# Fitting a nanobody to a charged helical face of a DUF1476 protein

An exposed helical surface mixes two kinds of chemistry. Its nonpolar side chains offer patches to bury, while the acids and bases between them need water or a suitable partner. A binder has to cover the first without stranding the second. The target here is a DUF1476 domain-containing protein from Polymorphobacter, possibly a single domain of it, and the binder is a nanobody. All structures and binding effects described are computed, not measured.

Target sequence: MTTFDEREAGFEAKFTHDADVEFRIVARANKLLGTWAAGKLGMTPEASEDYARTVVHAEFEKAGHQGVFDKIFSDLAVRGIGISAADVRAAMDATQAEARHQIMDVA

Starting nanobody: QVQLVESGGGLVQAGGSLRLSCAASGIDFIISIMAWYRQDPGKQRALVARIFTPGRTNYDDSVKGRFTISRDNAKNTVHLQMNSLKPEDTAVYYCNADDLLDEPQYWGQGTQVTVSS

Numbering runs sequentially along each chain and follows no antibody scheme. Mutations are always in the nanobody, and target residues are identified as such.

In the starting model, the nanobody's CDR1 loop lies against target H57, CDR2 meets target D20, F23 and F60, and CDR3 reaches toward target R24, R28, K31 and R53. Each mutant is compared with the working design, the best so far.

## 1. D28->G + F52->L

D28 in CDR1 forms a salt bridge with target R53 and a hydrogen bond with target H57. F52 in CDR2 rests on target F23. The mutant is predicted to be deleterious and is set aside.

G28 makes no lasting contact, while L52 still meets target F23. I31 reaches target V56, but T53 leaves target F60. Losing the aspartate's polar contacts may be the cost, as may losing the ring.

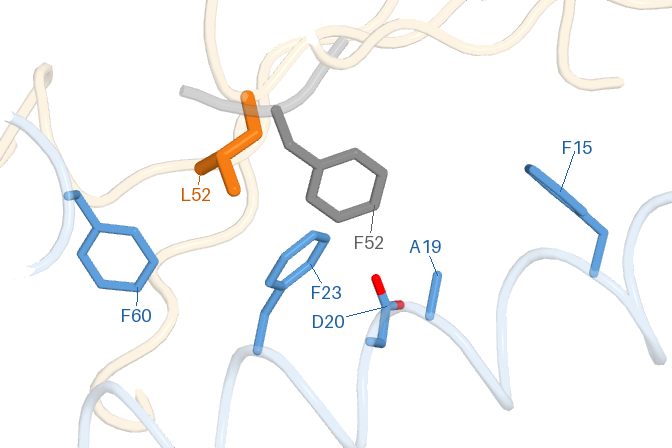
F52->L beside target D20, F23 and F60, with the old side chain gray, the new one orange and target residues blue. Here and below, any dashes link polar atoms that lie close in one sampled model; only those that persist from model to model count as bonds in the text.

## 2. N58->Q + Y59->W + L100->F

N58 and Y59 in CDR2 have no stable partners, whereas L100 in CDR3 sits among target F23, A27 and F60. This mutant comes out behind in the prediction.

The nanobody shifts, Q58 grazes target F15 and T16, and W59 finds no partner. F100 keeps the leucine's neighbors and adds target R24. The contacts do not explain the setback, though the ring may fit awkwardly.

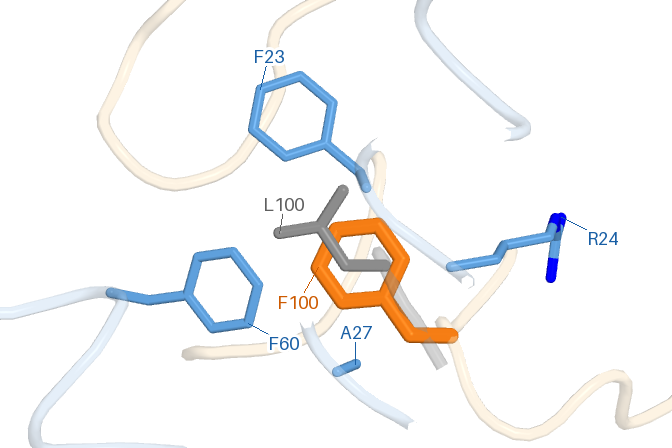
L100->F among target F23, R24, A27 and F60.

## 3. T53->P + N58->K

T53 in CDR2 leans on target F60, and N58 is unengaged. The pair is predicted to be neutral, so the working design stays.

P53 preserves the packing, and K58 forms a salt bridge with target D20. That acid already pairs with the nanobody's R50, so another cation may add little.

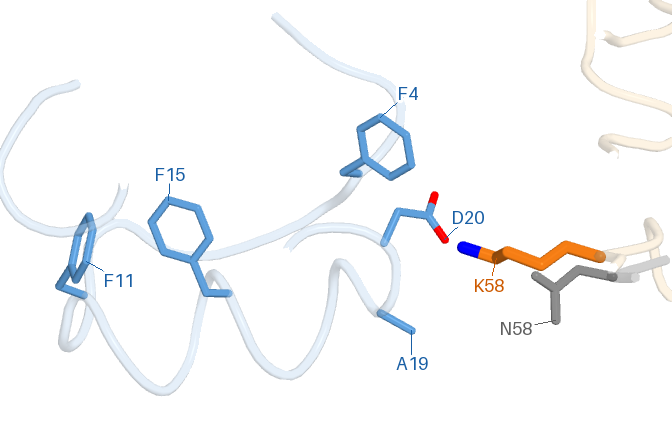
N58->K near target F15, A19 and D20.

## 4. T53->P + L101->F

T53 touches target F60, and L101 in CDR3 lies against target A27 and K31. The mutant is superior by the score and becomes the working design, carrying both mutations.

The pose moves, with P53 still on target F60. F101 packs against target K31, E49, A52, R53 and V56, and makes a backbone hydrogen bond to that lysine. I31 settles onto target V56 and H57, while D102 comes close to the like charge of target E49. The new ring probably helps by covering nonpolar side chains and the hydrocarbon stems of charged ones, although its effect is not isolated from the proline's.

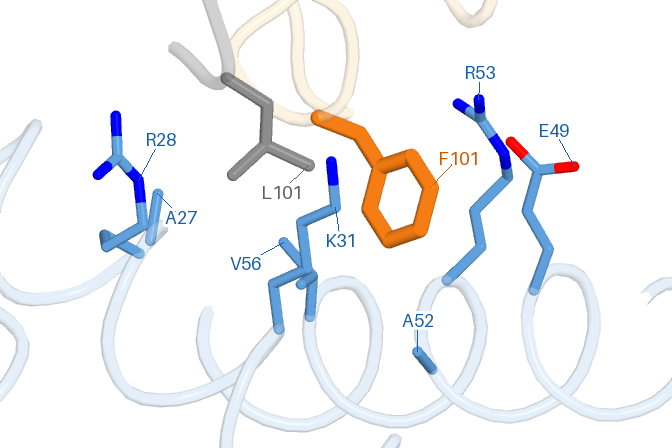
L101->F among target K31, E49, A52, R53 and V56.

## 5. I31->F + D98->G

I31 in CDR1 covers target V56 and H57, and D98 in CDR3 pairs with target R24. The combination is predicted to be severely damaging.

No reliable binding arrangement emerges, so new contacts cannot be assigned. A ring may crowd position 31, or glycine may loosen CDR3.

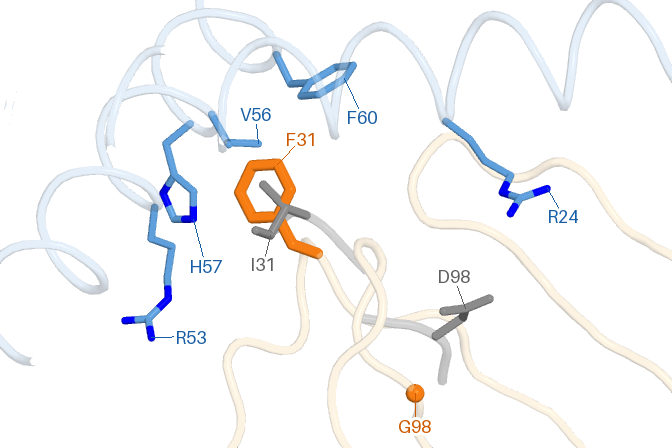
I31->F + D98->G with target R24, V56 and H57.

## 6. D28->Y + F52->K

D28 engages target R53 and H57, while F52 now rests on target D20 and F23. The prediction puts this mutant behind.

In a shifted pose, Y28 lies against target R53 without the aspartate's polar bonds. K52 bridges to target D20 and still touches target F23. I31 gains packing as I30, P54 and L100 lose some. As in mutant 1, the acid at 28 and the ring at 52 go together, so either loss could be responsible.

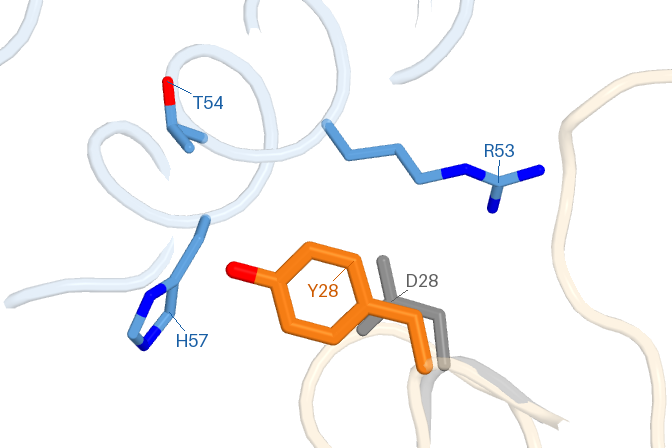
D28->Y near target R53 and H57, with the old binder laid onto the new pose.

## 7. I31->V + R56->D + D98->S

I31 covers target V56 and H57, R56 in CDR2 only brushes target A19, and D98 pairs with target R24. These mutations are predicted to be tolerated, with no real gain, and are not kept.

V31 retains the isoleucine's contacts, D56 meets target F23, and S98 has no steady partner. The salt bridge at 98 thus seems dispensable here, which suggests that its loss alone does not explain mutant 5.

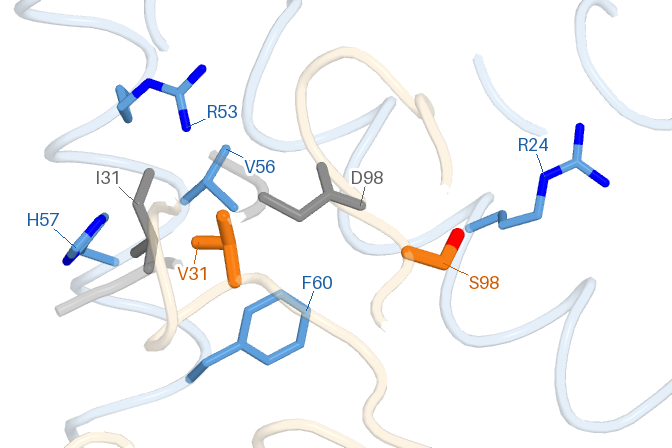
I31->V + D98->S with target R24, V56 and H57.

## 8. I30->S + L100->F

I30 in CDR1 lies across target H57 and E61, and L100 touches target F23, R24 and A27. The mutant is markedly inferior by the score.

S30 hydrogen-bonds to target E61 but gives up the packing, and F100 misses target R24. Elsewhere, D28 loses its packing on target H57, F101 leaves target E49, and D102 loses a salt bridge to target R53. A small polar group probably replaces isoleucine poorly, but phenylalanine at 100 is also suspect after mutant 2.

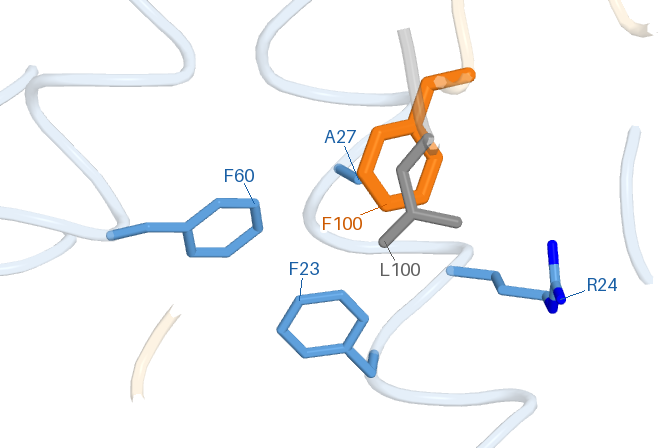
L100->F beside target F23, R24 and A27.

## 9. D28->N + F101->T

D28 bonds to target R53 and H57, and F101 fills the patch around target A52 and V56. The predicted effect is strongly deleterious.

The model cannot place the nanobody with confidence. Threonine is probably too small to cover the ring's patch, and asparagine removes a charge beside the target's arginine.

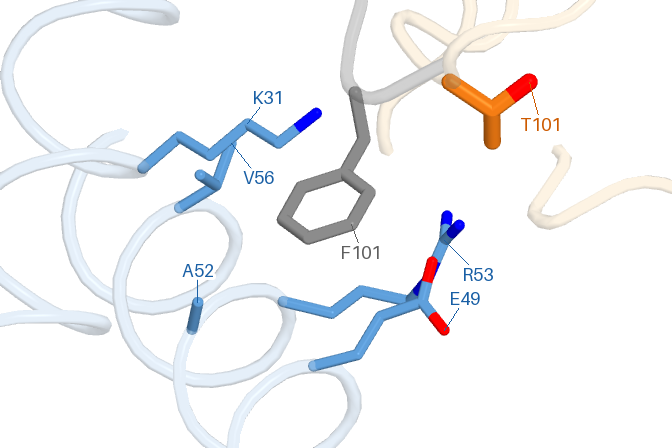
F101->T near target K31, A52, R53 and V56, with the variant laid onto the earlier design's pose.

## 10. R56->N + D99->E

R56 skims target A19, and D99 in CDR3 forms a salt bridge with target R53. This mutant falls far behind in the prediction.

N56 has no stable contact. E99 keeps the bridge, yet I31 lifts off target V56 and H57, and F101 leaves target E49. Since mutant 7 tolerates losing R56, the longer acid is the likelier cause, perhaps by displacing nearby packing.

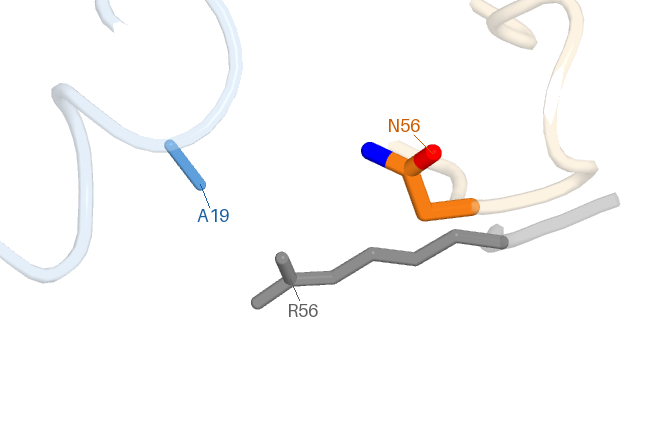
R56->N beside target A19.

## 11. I33->D + P54->W

I33 in CDR1 lightly touches target D20 and R24, and P54 in CDR2 rests on target F23. The changes are predicted to be highly damaging.

D33 pairs with target R24, while W54 hydrogen-bonds to target D20 and packs against it and target F23. However, the pose shifts, F52 loses target F23, and D98 and L100 both lose target R24. The newcomers appear to displace established contacts.

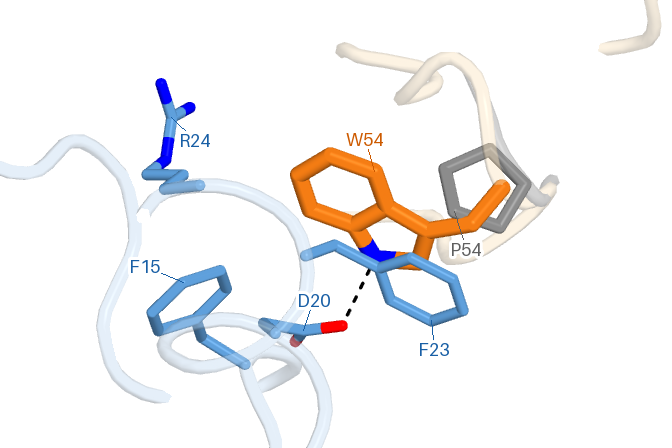
P54->W near target D20, F23 and R24, with the old binder laid onto the new pose.

## 12. R50->Y + D102->Y

R50 in CDR2 pairs with target D20. D102 in CDR3 pairs with target R53 but sits near target E49. By the score, the mutant is inferior.

The nanobody moves, Y50 meets target H17, and Y102 packs against target E49 and hydrogen-bonds to it. Relieving the repulsion apparently does not repay the lost salt bridges.

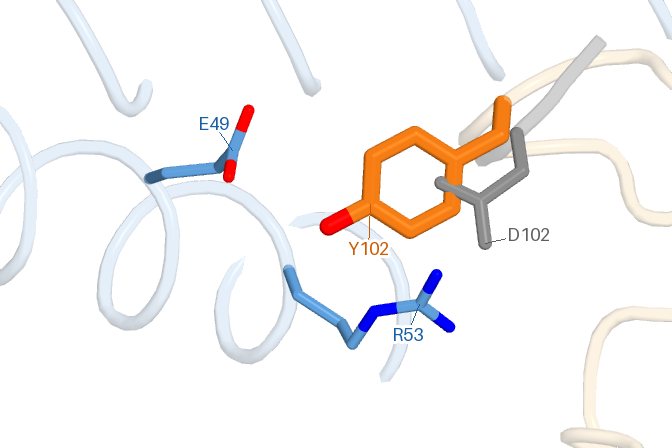
D102->Y near target E49 and R53, with the old binder laid onto the new pose.

## 13. D99->E + D102->Y

Both aspartates pair with target R53, and D102 also lies near target E49. Together the mutations are predicted to be deleterious.

E99 keeps its bridge, and Y102 again turns to target E49. Each mutation has appeared in another inferior mutant, which suggests that short acids suit this spot, though neither is tested alone.

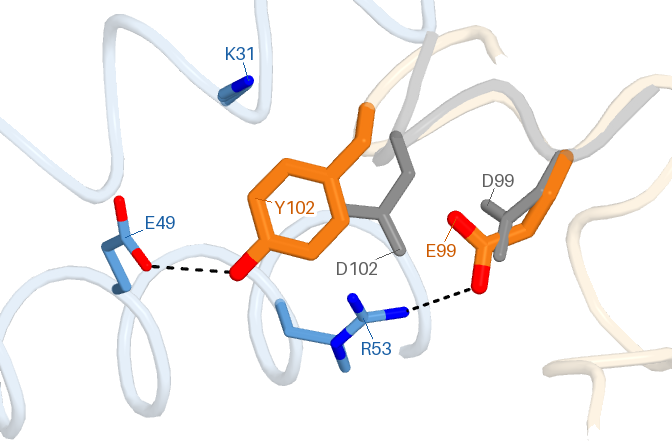
D99->E + D102->Y with target K31, E49 and R53, the old binder laid onto the new pose.

## 14. D28->S + I33->N + L100->V

D28 engages target R53 and H57, I33 grazes target D20 and R24, and L100 covers target F23, R24 and A27. The mutant comes out far behind in the prediction.

Its placement is too uncertain to read. All three loop positions change in size or polarity at once, so the cause cannot be singled out.

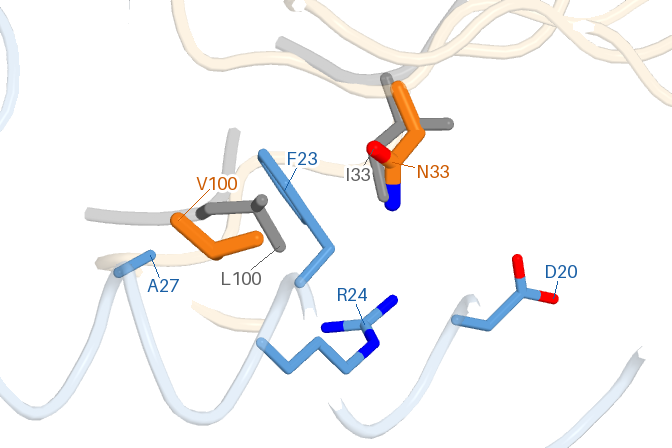
I33->N + L100->V with target D20, F23, R24 and A27.

## 15. I31->T + R56->K + F101->S

I31 and F101 both touch target V56 and its neighbors, while R56 barely reaches target A19. This set is predicted to be very damaging.

No dependable complex is modelled. Small hydroxyl-bearing residues probably leave the target's nonpolar patch uncovered, echoing mutant 9.

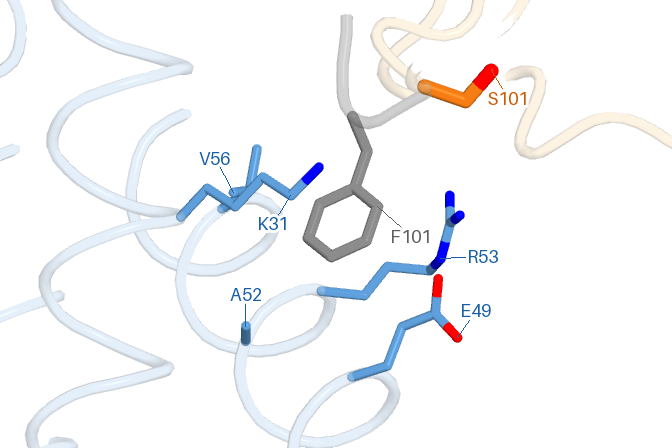
F101->S near target K31, A52, R53 and V56, with the variant laid onto the earlier design's pose.

## 16. F29->I + F52->Y

F29 in CDR1 has no lasting target contact, and F52 rests on target D20 and F23. The pair is predicted to be beneficial, and both mutations enter the working design.

Y52 keeps the packing and adds a hydrogen bond to target D20, while I29 stays unengaged. As the pose adjusts, I30 gains target F60 and P54 leaves target F23. D28 loses its bridge to target R53 and its packing on target H57, but keeps the hydrogen bond. Tyrosine plausibly suits an acid adjoining an aromatic ring, though I29 may contribute by reshaping CDR1.

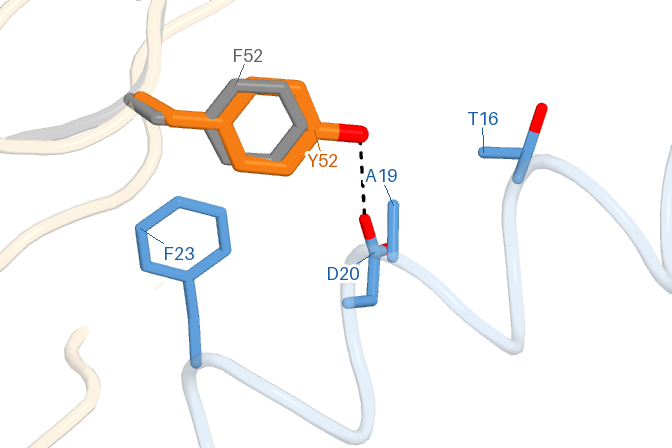
F52->Y near target A19, D20 and F23, with the old binder laid onto the new pose.

## 17. S32->N + P54->D + P104->E

S32 in CDR1 and P104 in CDR3 have no steady partners, and P54 now just brushes target F60. The mutant is predicted to be advantageous, and all three mutations are kept.

N32 and E104 remain without stable contacts, while D54 lies against target F23. The pose shifts, and D102 no longer sits close to target E49. Reduced repulsion or altered loop shape may help, but the contacts do not show which mutation is responsible.

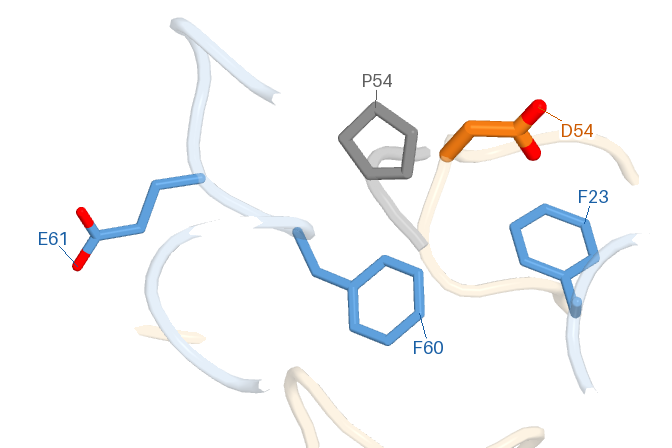
P54->D near target F23, F60 and E61.

## What this target wants from a binder

Mutant 17 is the best design overall, far ahead of the start in the prediction and with a confidently modelled interface. It carries F29->I + S32->N + F52->Y + T53->P + P54->D + L101->F + P104->E.

Final nanobody: QVQLVESGGGLVQAGGSLRLSCAASGIDIIINIMAWYRQDPGKQRALVARIYPDGRTNYDDSVKGRFTISRDNAKNTVHLQMNSLKPEDTAVYYCNADDLFDEEQYWGQGTQVTVSS

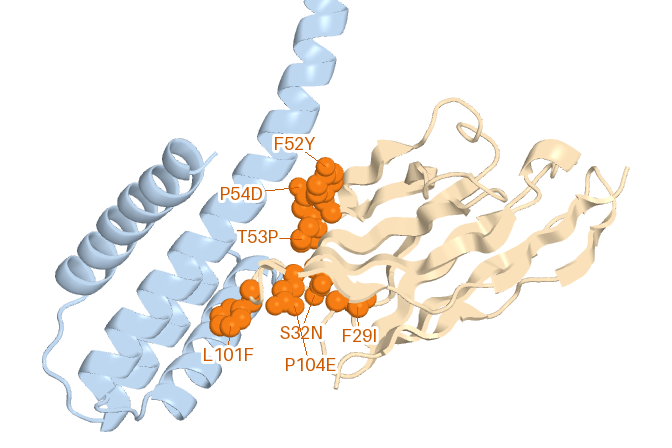
The final complex, with the target pale blue, the binder pale orange and side chains that differ from the start as orange spheres.

The predictions favor a nonpolar center. Phenylalanine at 101 covers the patch around target A52 and V56, branched hydrocarbons at 30 and 31 meet target H57 and F60, and L100 and P53 sit against target F23 and F60. At 52, the favored residue is tyrosine, which both packs on target F23 and bonds to target D20.

Around this center, they favor complementary polar groups: R50 against target D20, D28 against target H57, and aspartates at 99 and 102, the latter paired with target R53. The final model also pairs E103 with target R28, R56 with target E22 and D98 with target R24, although positions 56 and 98 appear more forgiving.

The predictions argue against small polar residues at 30, 31 and 101, added bulk at 31 and 100, and replacing the aspartates at 28, 99 or 102. These cautions are inferences, because every mutant combines mutations. A new salt bridge or hydrogen bond seems worthwhile only when the surrounding packing survives.